How does a small protein hold a surface that is greasy in the middle and acidic along one edge? That is the problem posed by one face of a HigA family addiction module antidote protein, the antitoxin half of a toxin–antitoxin pair. Target residues Val8, Val13, Phe18, Phe62, Phe68 and Leu72 offer nonpolar surface, while Glu12, Glu16, Glu17 and Glu67 bring negative charge. A binder has to cover the first group without leaving the second poorly matched. The structures and binding effects described here are all computed, by scoring modelled interfaces, and none has been measured.

Target: MKKKLHPVHPGEVLWEEFLKPMGISQNRLAVNIGVPPRRINEIVLGKRGITADTALRLAKFFGASAEFWLGLQSQYDLDVTAEELGERLEQEVRAYANAV

The starting binder is an 86-residue helical protein, and it is the first baseline. Its helix 3 lays Leu49, Val50, Ile53 and Ile54 over the greasy surface, with Tyr57 reaching target Val8, Glu12 and Glu17. Its helix 4 brings Lys72 and Lys79 to target Glu17 and sets Phe82 against target Ala64.

Starting binder: SDEEELKKLRELVKSVKTVEDFEKVAEKAMELIEKFEKKGNEERADQVLVLFIIFYYRFSEKYDPEDKKKMKEFLDRVKFIFLFIR

The predicted pose of the binder on its target:
């Protein structure tokens, strides 16, 4: 039975694990890190990814690393792309060790 | 090695079937974060936290509120170690 895995968007992590528990509004975050509030809202809604620019700003504000935020984004991108590819990745790509 | 320990954690995550198994993964994640931070290997500590957060959201998705609350308490402990020991 093939189970669909839900990719975890870094915006969900930002909202649920940082902003909401700390009582920080999206607007307050945007002001404090110097970005438009729409950028934070779109990230939280899963409509926008976290770029290196945003990751550096979030890291400075929260004290976590930029690499943490980019790691969440990278895993999300891999999960979404792997879902889209399905079995095609295995069918279309030969591992170097098995290539002729 | 640090890569082997991370690989073992990924394998442990795949074997989880119960909330009690989830607790064992959380304890291992906390152990590895502390170990990597002590060594100055912030990159590996970040990787453990990313892996564990994603695991939490995927594993807990289908559980009732009481079980999710227990799992969230472990997530909060892992986050605390990560955010406040660095």
């Amino acid at each position: 039975m093939k189970k669909k895995l839900h990719p975890v968007h870094p915006g969900e992590v930002l909202w649920e694990e940082f902003l909401k528990p700390m009582g920080i509004s999206q607007n307050r975050l945007a002001v404090n890190i110097g970005v438009p509030p729409r950028r934070i809202n779109e990230i939280v809604l899963g409509k926008r990814g976290i770029t290196a620019d945003t990751a550096l700003r979030l890291a400075k504000f929260f004290g976590a690393s930029a690499e943490f935020w980019l790691g969440l984004q990278s895993q999300y991108d891999l999960d979404v792309t792997a879902e889209e590819l399905g079995e095609r990745l295995e069918q279309e790509v030969r591992a170097y060790a098995n290539a002729v | 090695s640090d890569e082997e320990e991370l690989k073992k954690l990924r394998e442990l995550v795949k074997s989880v079937k119960t909330v009690e198994d989830f607790e064992k993964v959380a304890e291992k994640a906390m152990e590895l974060i502390e170990k990597f931070e002590k060594k100055g290997n912030e990159e590996r500590a970040d990787q453990v936290l990313v892996l564990f957060i994603i695991f939490y959201y995927r594993f807990s998705e289908k559980y009732d509120p009481e079980d999710k609350k227990k799992m969230k308490e472990f997530l909060d402990r892992v986050k605390f170690i990560f955010l406040f020991i660095r």

What does R58A/K62Q do, with one mutation late in binder helix 3 and the other in the loop that follows? Predicted affinity falls, and the baseline stays. Arg58 touches target Leu5 and forms a salt bridge with target Asp79; Ala58 keeps only the Leu5 contact. Lys62 sits near target Lys3, a like-charge pairing, and Gln62 removes that repulsion but makes no lasting contact of its own. The lost salt bridge probably outweighs the relief, though the two mutations are not separated.

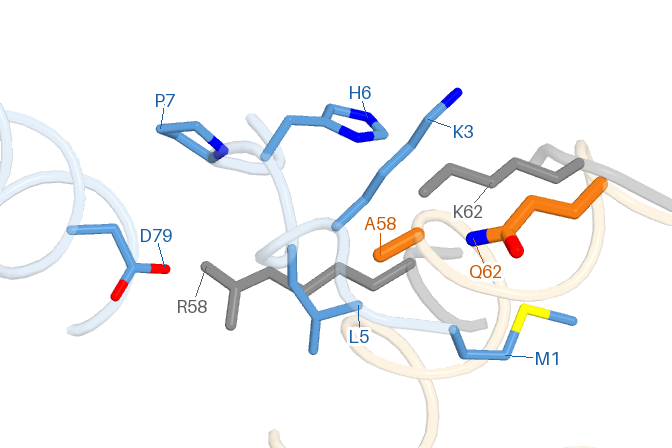
Close-up of R58A and K62Q, with the old side chains gray, the new ones orange and target residues Lys3, Leu5 and Asp79 among those in blue. Each close-up shows one of several predicted models, with close polar atoms joined by dashes; only those that persist from model to model count as bonds in the text.

Suppose the candidate carries Y57H/E61Q/K79E/R86H, spread over helix 3, helix 4 and the C-terminal end. How does it compare? The predicted effect is strongly negative, so the baseline is unchanged. In the baseline, Tyr57 packs against target Val8, Glu12 and Glu17 and hydrogen-bonds to Glu17, while Lys79 forms a salt bridge with the same glutamate. Glu61 and Arg86 touch the target only lightly. The candidate yields no reliable placement, so its new contacts cannot be read. K79E does put a negative charge where a positive one faced target Glu17, a likely contributor among four mutations.

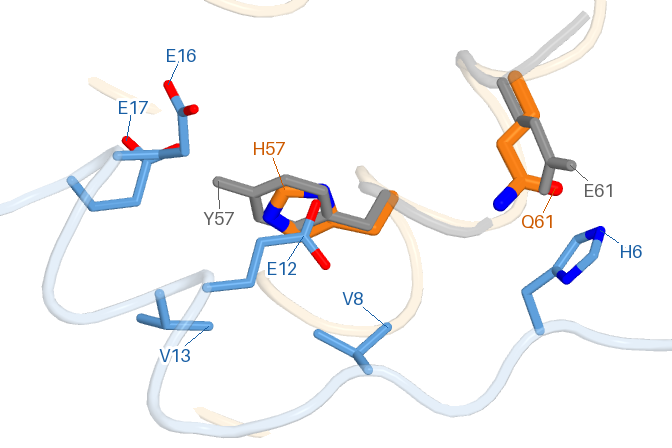
Close-up of Y57H and E61Q, laid onto the earlier design's pose, with target residues including Val8, Glu12 and Glu17.

Can the two basic loop residues be changed by K62N/R86K? The modelled interface deteriorates, and the candidate is not carried forward. Asn62 gains a hydrogen bond and packing with target Lys3, where Lys62 had only a like charge nearby. Lys86 gains a backbone-to-backbone hydrogen bond with target Gly63. Yet the whole pose shifts: binder Ile53 loses target Phe68, and Lys79 loses its hydrogen bond to the backbone of target Glu17. New local contacts at the edge may not repay losses nearer the center.

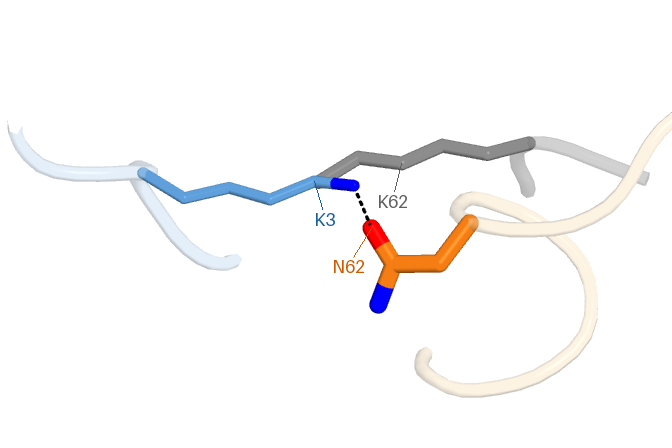
Close-up of K62N beside target Lys3.

What follows from V50N/K79F, which makes a greasy helix 3 position polar and a charged helix 4 position aromatic? This pair is computed to be unfavorable, and the baseline holds. Val50 packs on target Phe68, Gly71 and Leu72. Asn50 keeps Phe68 and Leu72 and adds a hydrogen bond to the backbone of Phe68, but loses Gly71. Phe79 gives up the salt bridge to target Glu17 and packs on Glu17 and Phe18 instead. Binder Ile54 also loses target Val8. A polar side chain probably suits the greasy patch less well, but the result belongs to the pair.

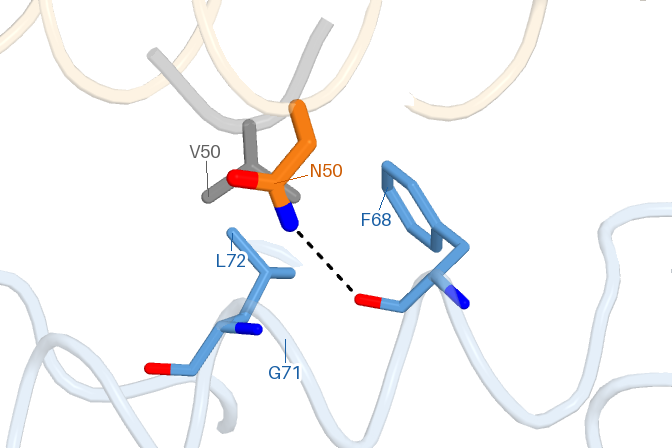
Close-up of V50N near target residues Phe68, Gly71 and Leu72.

How does the site take L49E/I54L, two mutations on the greasy side of helix 3? Predicted affinity falls sharply, and the baseline remains. Leu49 packs on target Phe68, and Ile54 on target Val8 and Gln75. No trustworthy pose emerges for the candidate, so neither new side chain can be assigned contacts. The likelier culprit is L49E, which sets a charge against an aromatic ring and close to target Glu67, but I54L is not tested alone.

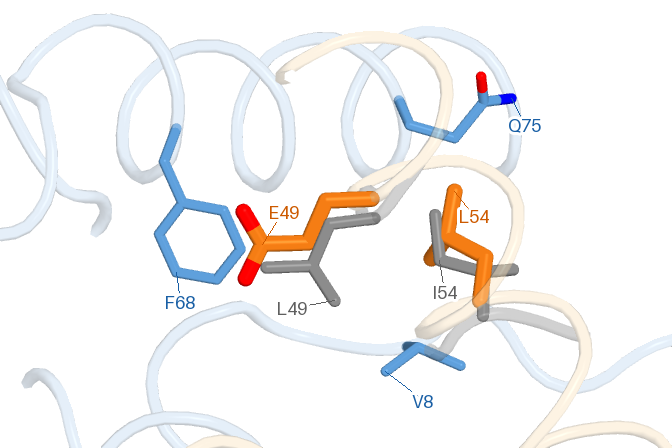
Close-up of I54L and L49E, laid onto the earlier design's pose, with target residues Val8, Phe68 and Gln75.

If charge is one way to alter position 49, bulk is another: what does L49W/R58Y do? The predicted effect is again strongly negative, and nothing is carried forward. Leu49 covers target Phe68 in the baseline, and Arg58 pairs with target Asp79 while touching Leu5. The model gives no dependable placement for either aromatic replacement. Tryptophan is much larger than leucine and may not fit, while R58Y also removes a positive charge; the contacts cannot apportion the loss.

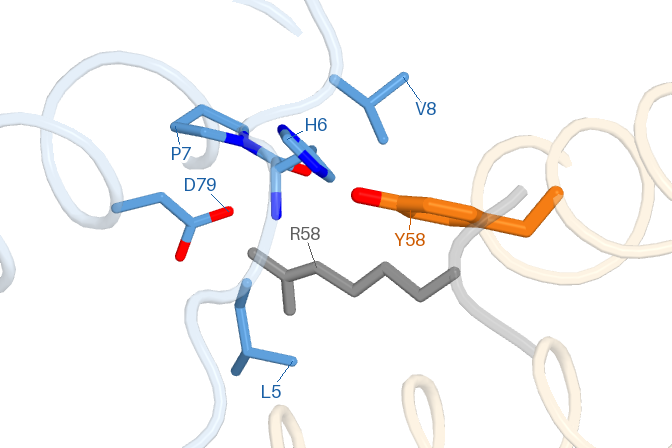
Close-up of R58Y, laid onto the earlier design's pose, with target residues including Leu5, His6 and Asp79.

What of R58H/K79L, which replaces two basic side chains, each engaged in a salt bridge? Predicted affinity rises, and this candidate becomes the new baseline. His58 keeps the packing on target Leu5 and trades the Asp79 salt bridge for a hydrogen bond to the backbone of target His6. Leu79 gives up its charged partner, Glu17, but packs on both Glu17 and Phe18. Binder Leu75 now also packs on Glu17. Greasy contact with Phe18 plausibly compensates for the lost charge pairing, though the gain is shared by both mutations.

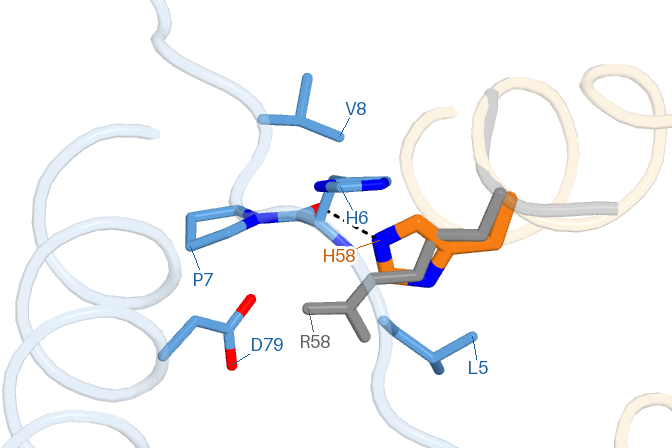
Close-up of R58H, with target residues Leu5, His6, Pro7, Val8 and Asp79.

Starting from that baseline, what happens with Y56P/H58Y/L75I/R86E? The modelled interface deteriorates badly, and the baseline stands. Before the change, Tyr56 has a marginal contact with target Glu17, His58 holds Leu5 and the backbone of His6, Leu75 packs on Glu17, and Arg86 brushes Gly63, Ala64 and Ser65. Afterward no confident arrangement is left to inspect. Proline disrupts helices, and position 56 lies within helix 3, so Y56P is a reasonable suspect, but not an isolated one.

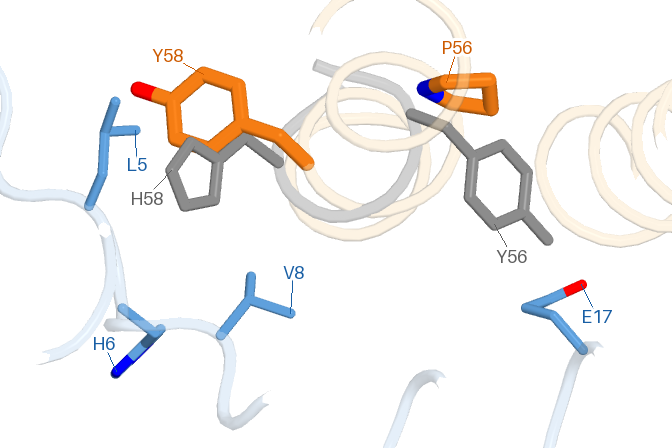
Close-up of H58Y and Y56P, laid onto the earlier design's pose, with target residues Leu5, His6, Val8 and Glu17.

Is the charge at position 72 of helix 4 replaceable, as in E61S/K72L? The candidate is computed to be highly unfavorable and is dropped. Lys72 forms a salt bridge with target Glu17, whereas Leu72 in the binder has only slight contact with it. Glu61 barely meets target His6, and Ser61 has no stable contact. Arg86 gains a hydrogen bond to target Ser65, but binder Leu79 and Leu83 both lose Phe18. The missing positive charge opposite Glu17 probably matters, with E61S as an unresolved companion.

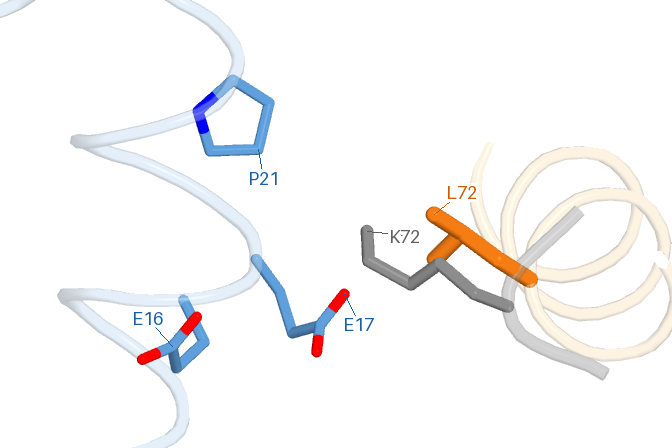
Close-up of K72L, with target residues Glu16, Glu17 and Pro21.

How does F82Y/R86S fare, one mutation adding a hydroxyl in helix 4 and the other shortening a terminal side chain? The predicted effect is positive, and the candidate replaces the baseline. Tyr82 retains the packing on target Ala64 and adds a hydrogen bond to the backbone of target Ser65. Ser86 gives up Arg86's faint contacts with Gly63, Ala64 and Ser65, and Leu79 loses its packing on Phe18. The new polar contact may explain the gain, but R86S could contribute too.

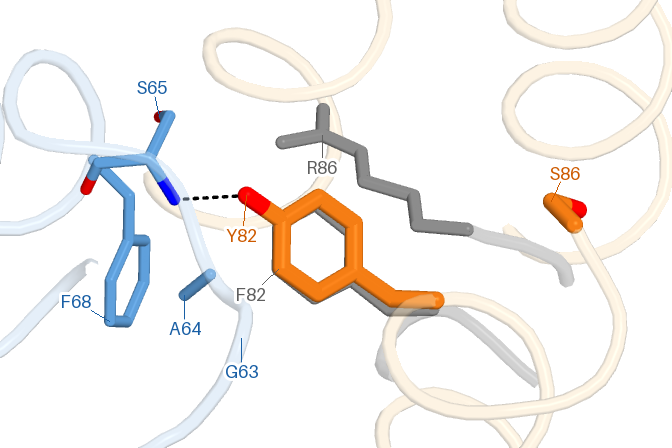
Close-up of F82Y and R86S, with target residues Gly63, Ala64, Ser65 and Phe68.

What do four nonpolar replacements, E43M/L49M/V50I/L83M, do together? Predicted affinity rises once more, giving a new baseline. Met49 keeps target Phe68, and Ile50 keeps Phe68, Gly71 and Leu72. Met83 holds Phe18 and Ala64 and adds Phe62. Met43, like Glu43, has no steady contact. Leu79 regains Phe18, while Tyr82 swaps Ala64 and its Ser65 hydrogen bond for packing on Phe68. Broader nonpolar coverage is the likely reason, without credit to any single mutation.

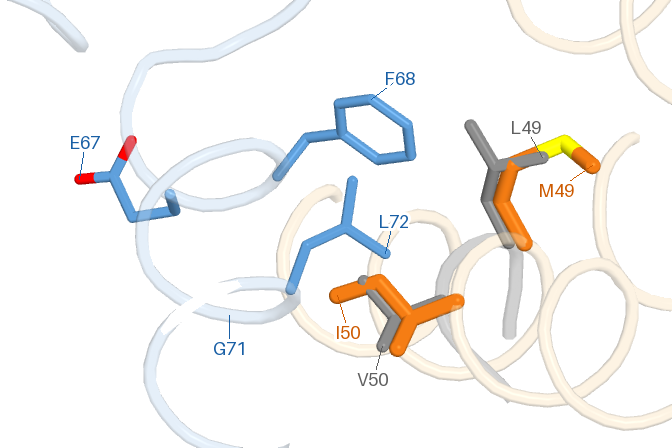
Close-up of V50I and L49M, with target residues Glu67, Phe68, Gly71 and Leu72.

Since position 57 lies among target glutamates, would a positive charge serve there, as in Y57R/H58Y? The modelled interface deteriorates, and the baseline is kept. Arg57 does form salt bridges with target Glu12 and Glu17 and packs on Val8, Glu12 and Glu16. But Tyr58 loses both Leu5 and the His6 backbone, packing on Val8 instead. Ile53 gains Glu17 and Ile54 gains Leu72. The contacts gained look ample, so they do not fully explain the fall; loss of the His58 interactions may be part of it.

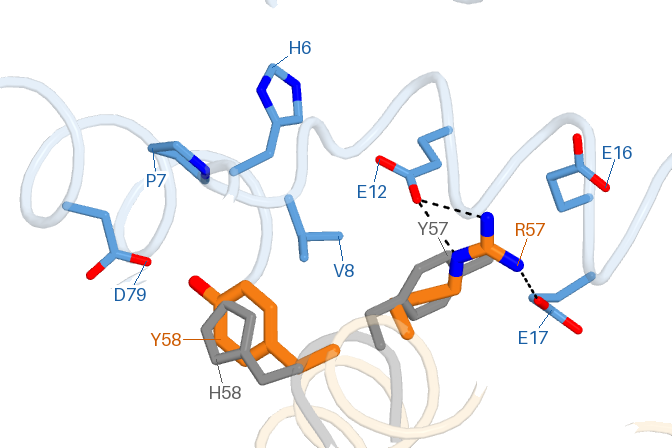
Close-up of Y57R and H58Y, with target residues including Val8, Glu12, Glu16 and Glu17.

What is the balance of D46V/H58T/K72Q/D76R? Predicted affinity is essentially unchanged, so the baseline stays. Val46 exchanges a hydrogen bond to target Ser65, and a like charge near Glu67, for packing on Glu67 and Phe68. Thr58 keeps Leu5 but not the His6 backbone. Gln72 replaces a salt bridge to Glu17 with a hydrogen bond. Arg76 turns Asp76's like-charge clash with Glu17 into a salt bridge, adding a hydrogen bond to the backbone of Glu16 and packing on Pro21. Gains and losses seem to offset each other.

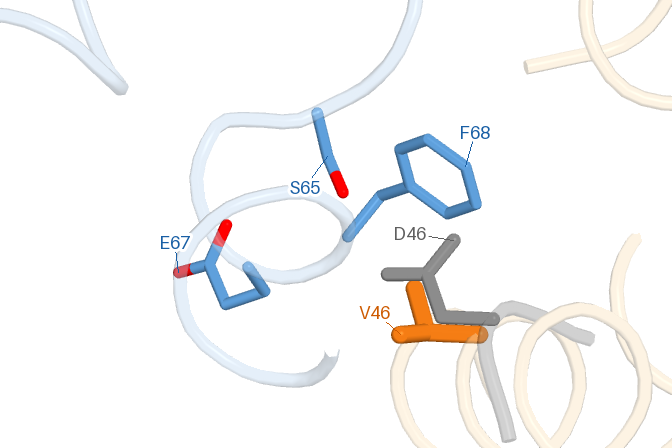
Close-up of D46V, with target residues Ser65, Glu67 and Phe68.

Now take I53T/Y57F/D76N/L79A: how much do these smaller or less polar side chains alter? Predicted affinity drops steeply, and the baseline is retained. Thr53 keeps target Val13 but loses Phe68. Phe57 packs widely, on Val8, Glu12, Val13, Glu16 and Glu17, yet lacks the hydrogen bond to Glu17. Asn76 only grazes Glu17, relieving a like charge, and Ala79 loses Phe18 altogether. Less greasy contact from positions 53 and 79 is a plausible cause, with the tyrosine hydroxyl's loss possibly adding to it.

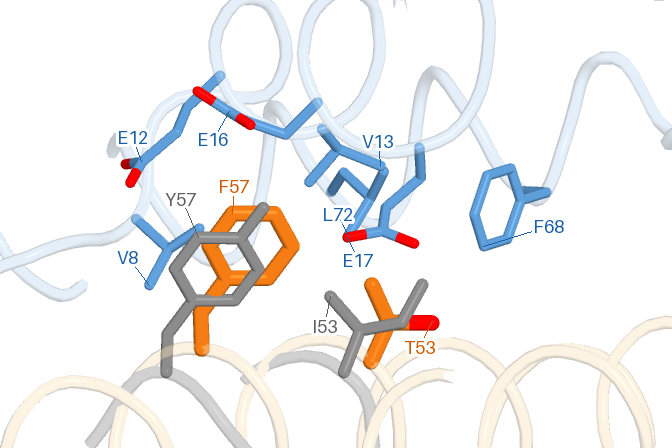
Close-up of Y57F and I53T, with target residues including Val8, Val13, Glu17 and Phe68.

And Y57K/H58F/K72E/D76S, which moves positive charge from helix 4 to helix 3? It is computed to be strongly unfavorable, leaving the baseline in place. Lys57 makes salt bridges with target Glu12, Glu16 and Glu17, and Phe58 packs on Met1 and Leu5 without the His6 backbone bond. Glu72 and Ser76 have no steady contact. Leu79 loses Phe18 and Met83 loses Ala64. K72E puts a negative charge near the acidic edge, which probably hurts, though all four mutations arrive together.

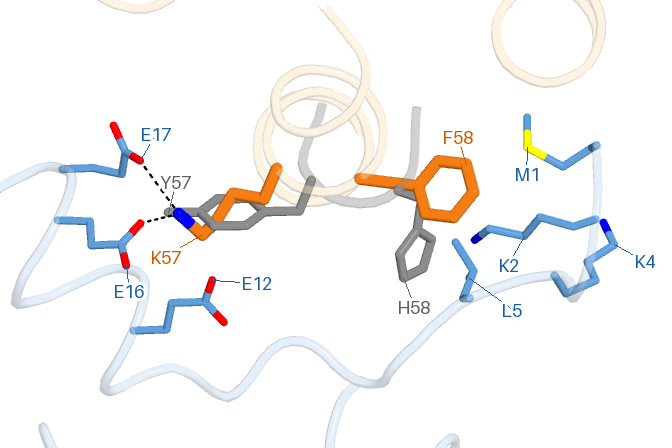
Close-up of Y57K and H58F, with target residues including Met1, Leu5, Glu12, Glu16 and Glu17.

How does the interface respond to M49Y/Y57I/H58N/K72P? The predicted effect is strongly negative, and the baseline is not replaced. The residues removed cover target Phe68 (Met49), reach Val8, Glu12 and Glu17 (Tyr57), hold Leu5 and the His6 backbone (His58), and pair with Glu17 (Lys72). The model settles on no credible pose, so the replacements' contacts are unknown. Losing the charge of Lys72 to a helix-disrupting proline is one likely factor among four.

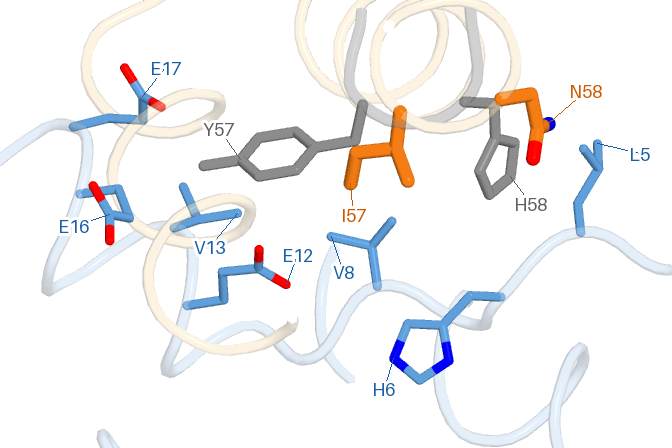
Close-up of Y57I and H58N, laid onto the earlier design's pose, with target residues including Leu5, His6, Val8, Glu12 and Glu17.

Which design, then, is the overall best? It is the baseline set by E43M/L49M/V50I/L83M, which also carries R58H/K79L and F82Y/R86S. Against the starting binder, its modelled interface improves by a large margin.

Final binder: SDEEELKKLRELVKSVKTVEDFEKVAEKAMELIEKFEKKGNEMRADQVMILFIIFYYHFSEKYDPEDKKKMKEFLDRVLFIYMFIS

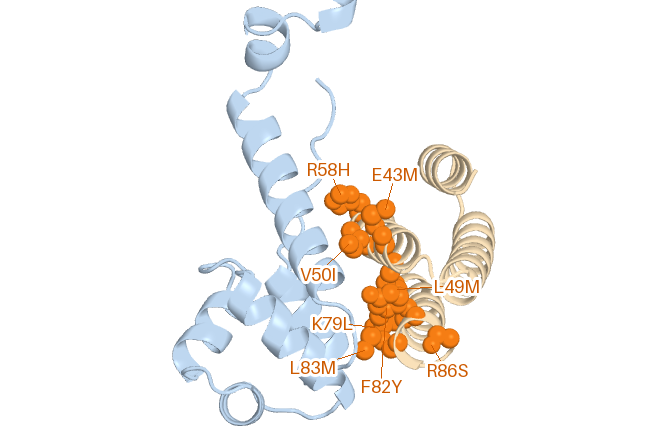
The whole final complex, target pale blue and binder pale orange, with the side chains that differ from the start as orange spheres.

What does this target want from a binder? The predictions favor a nonpolar strip on helix 3. Position 49 does best with a flexible, medium-sized side chain, leucine or methionine, over target Phe68; glutamate, tryptophan and tyrosine all appear in candidates that fall far behind. Position 50 suits valine or isoleucine against Phe68, Gly71 and Leu72, and isoleucine at 53 and 54 is part of every baseline. On helix 4, leucine at 79 and methionine at 83 cover Phe18, and tyrosine at 82 is favored over phenylalanine, though each came with companions.

The acidic edge asks for more care. Tyrosine at 57 combines packing with a hydrogen bond to Glu17, and every candidate that replaces it scores lower, even those whose arginine or lysine forms new salt bridges. Lysine at 72 is the favored partner for Glu17; glutamine appears in a candidate that breaks even, while leucine, glutamate and proline appear in ones that fall steeply. Histidine at 58, holding Leu5 and the backbone of His6, belongs to the best design, and threonine is the only later replacement there without a predicted loss.

The things to avoid are charge or excess bulk against Phe68, added negative charge facing Glu17, and proline within the binding helices. Because mutations were always tested in groups, these remain expectations about single positions, not isolated effects.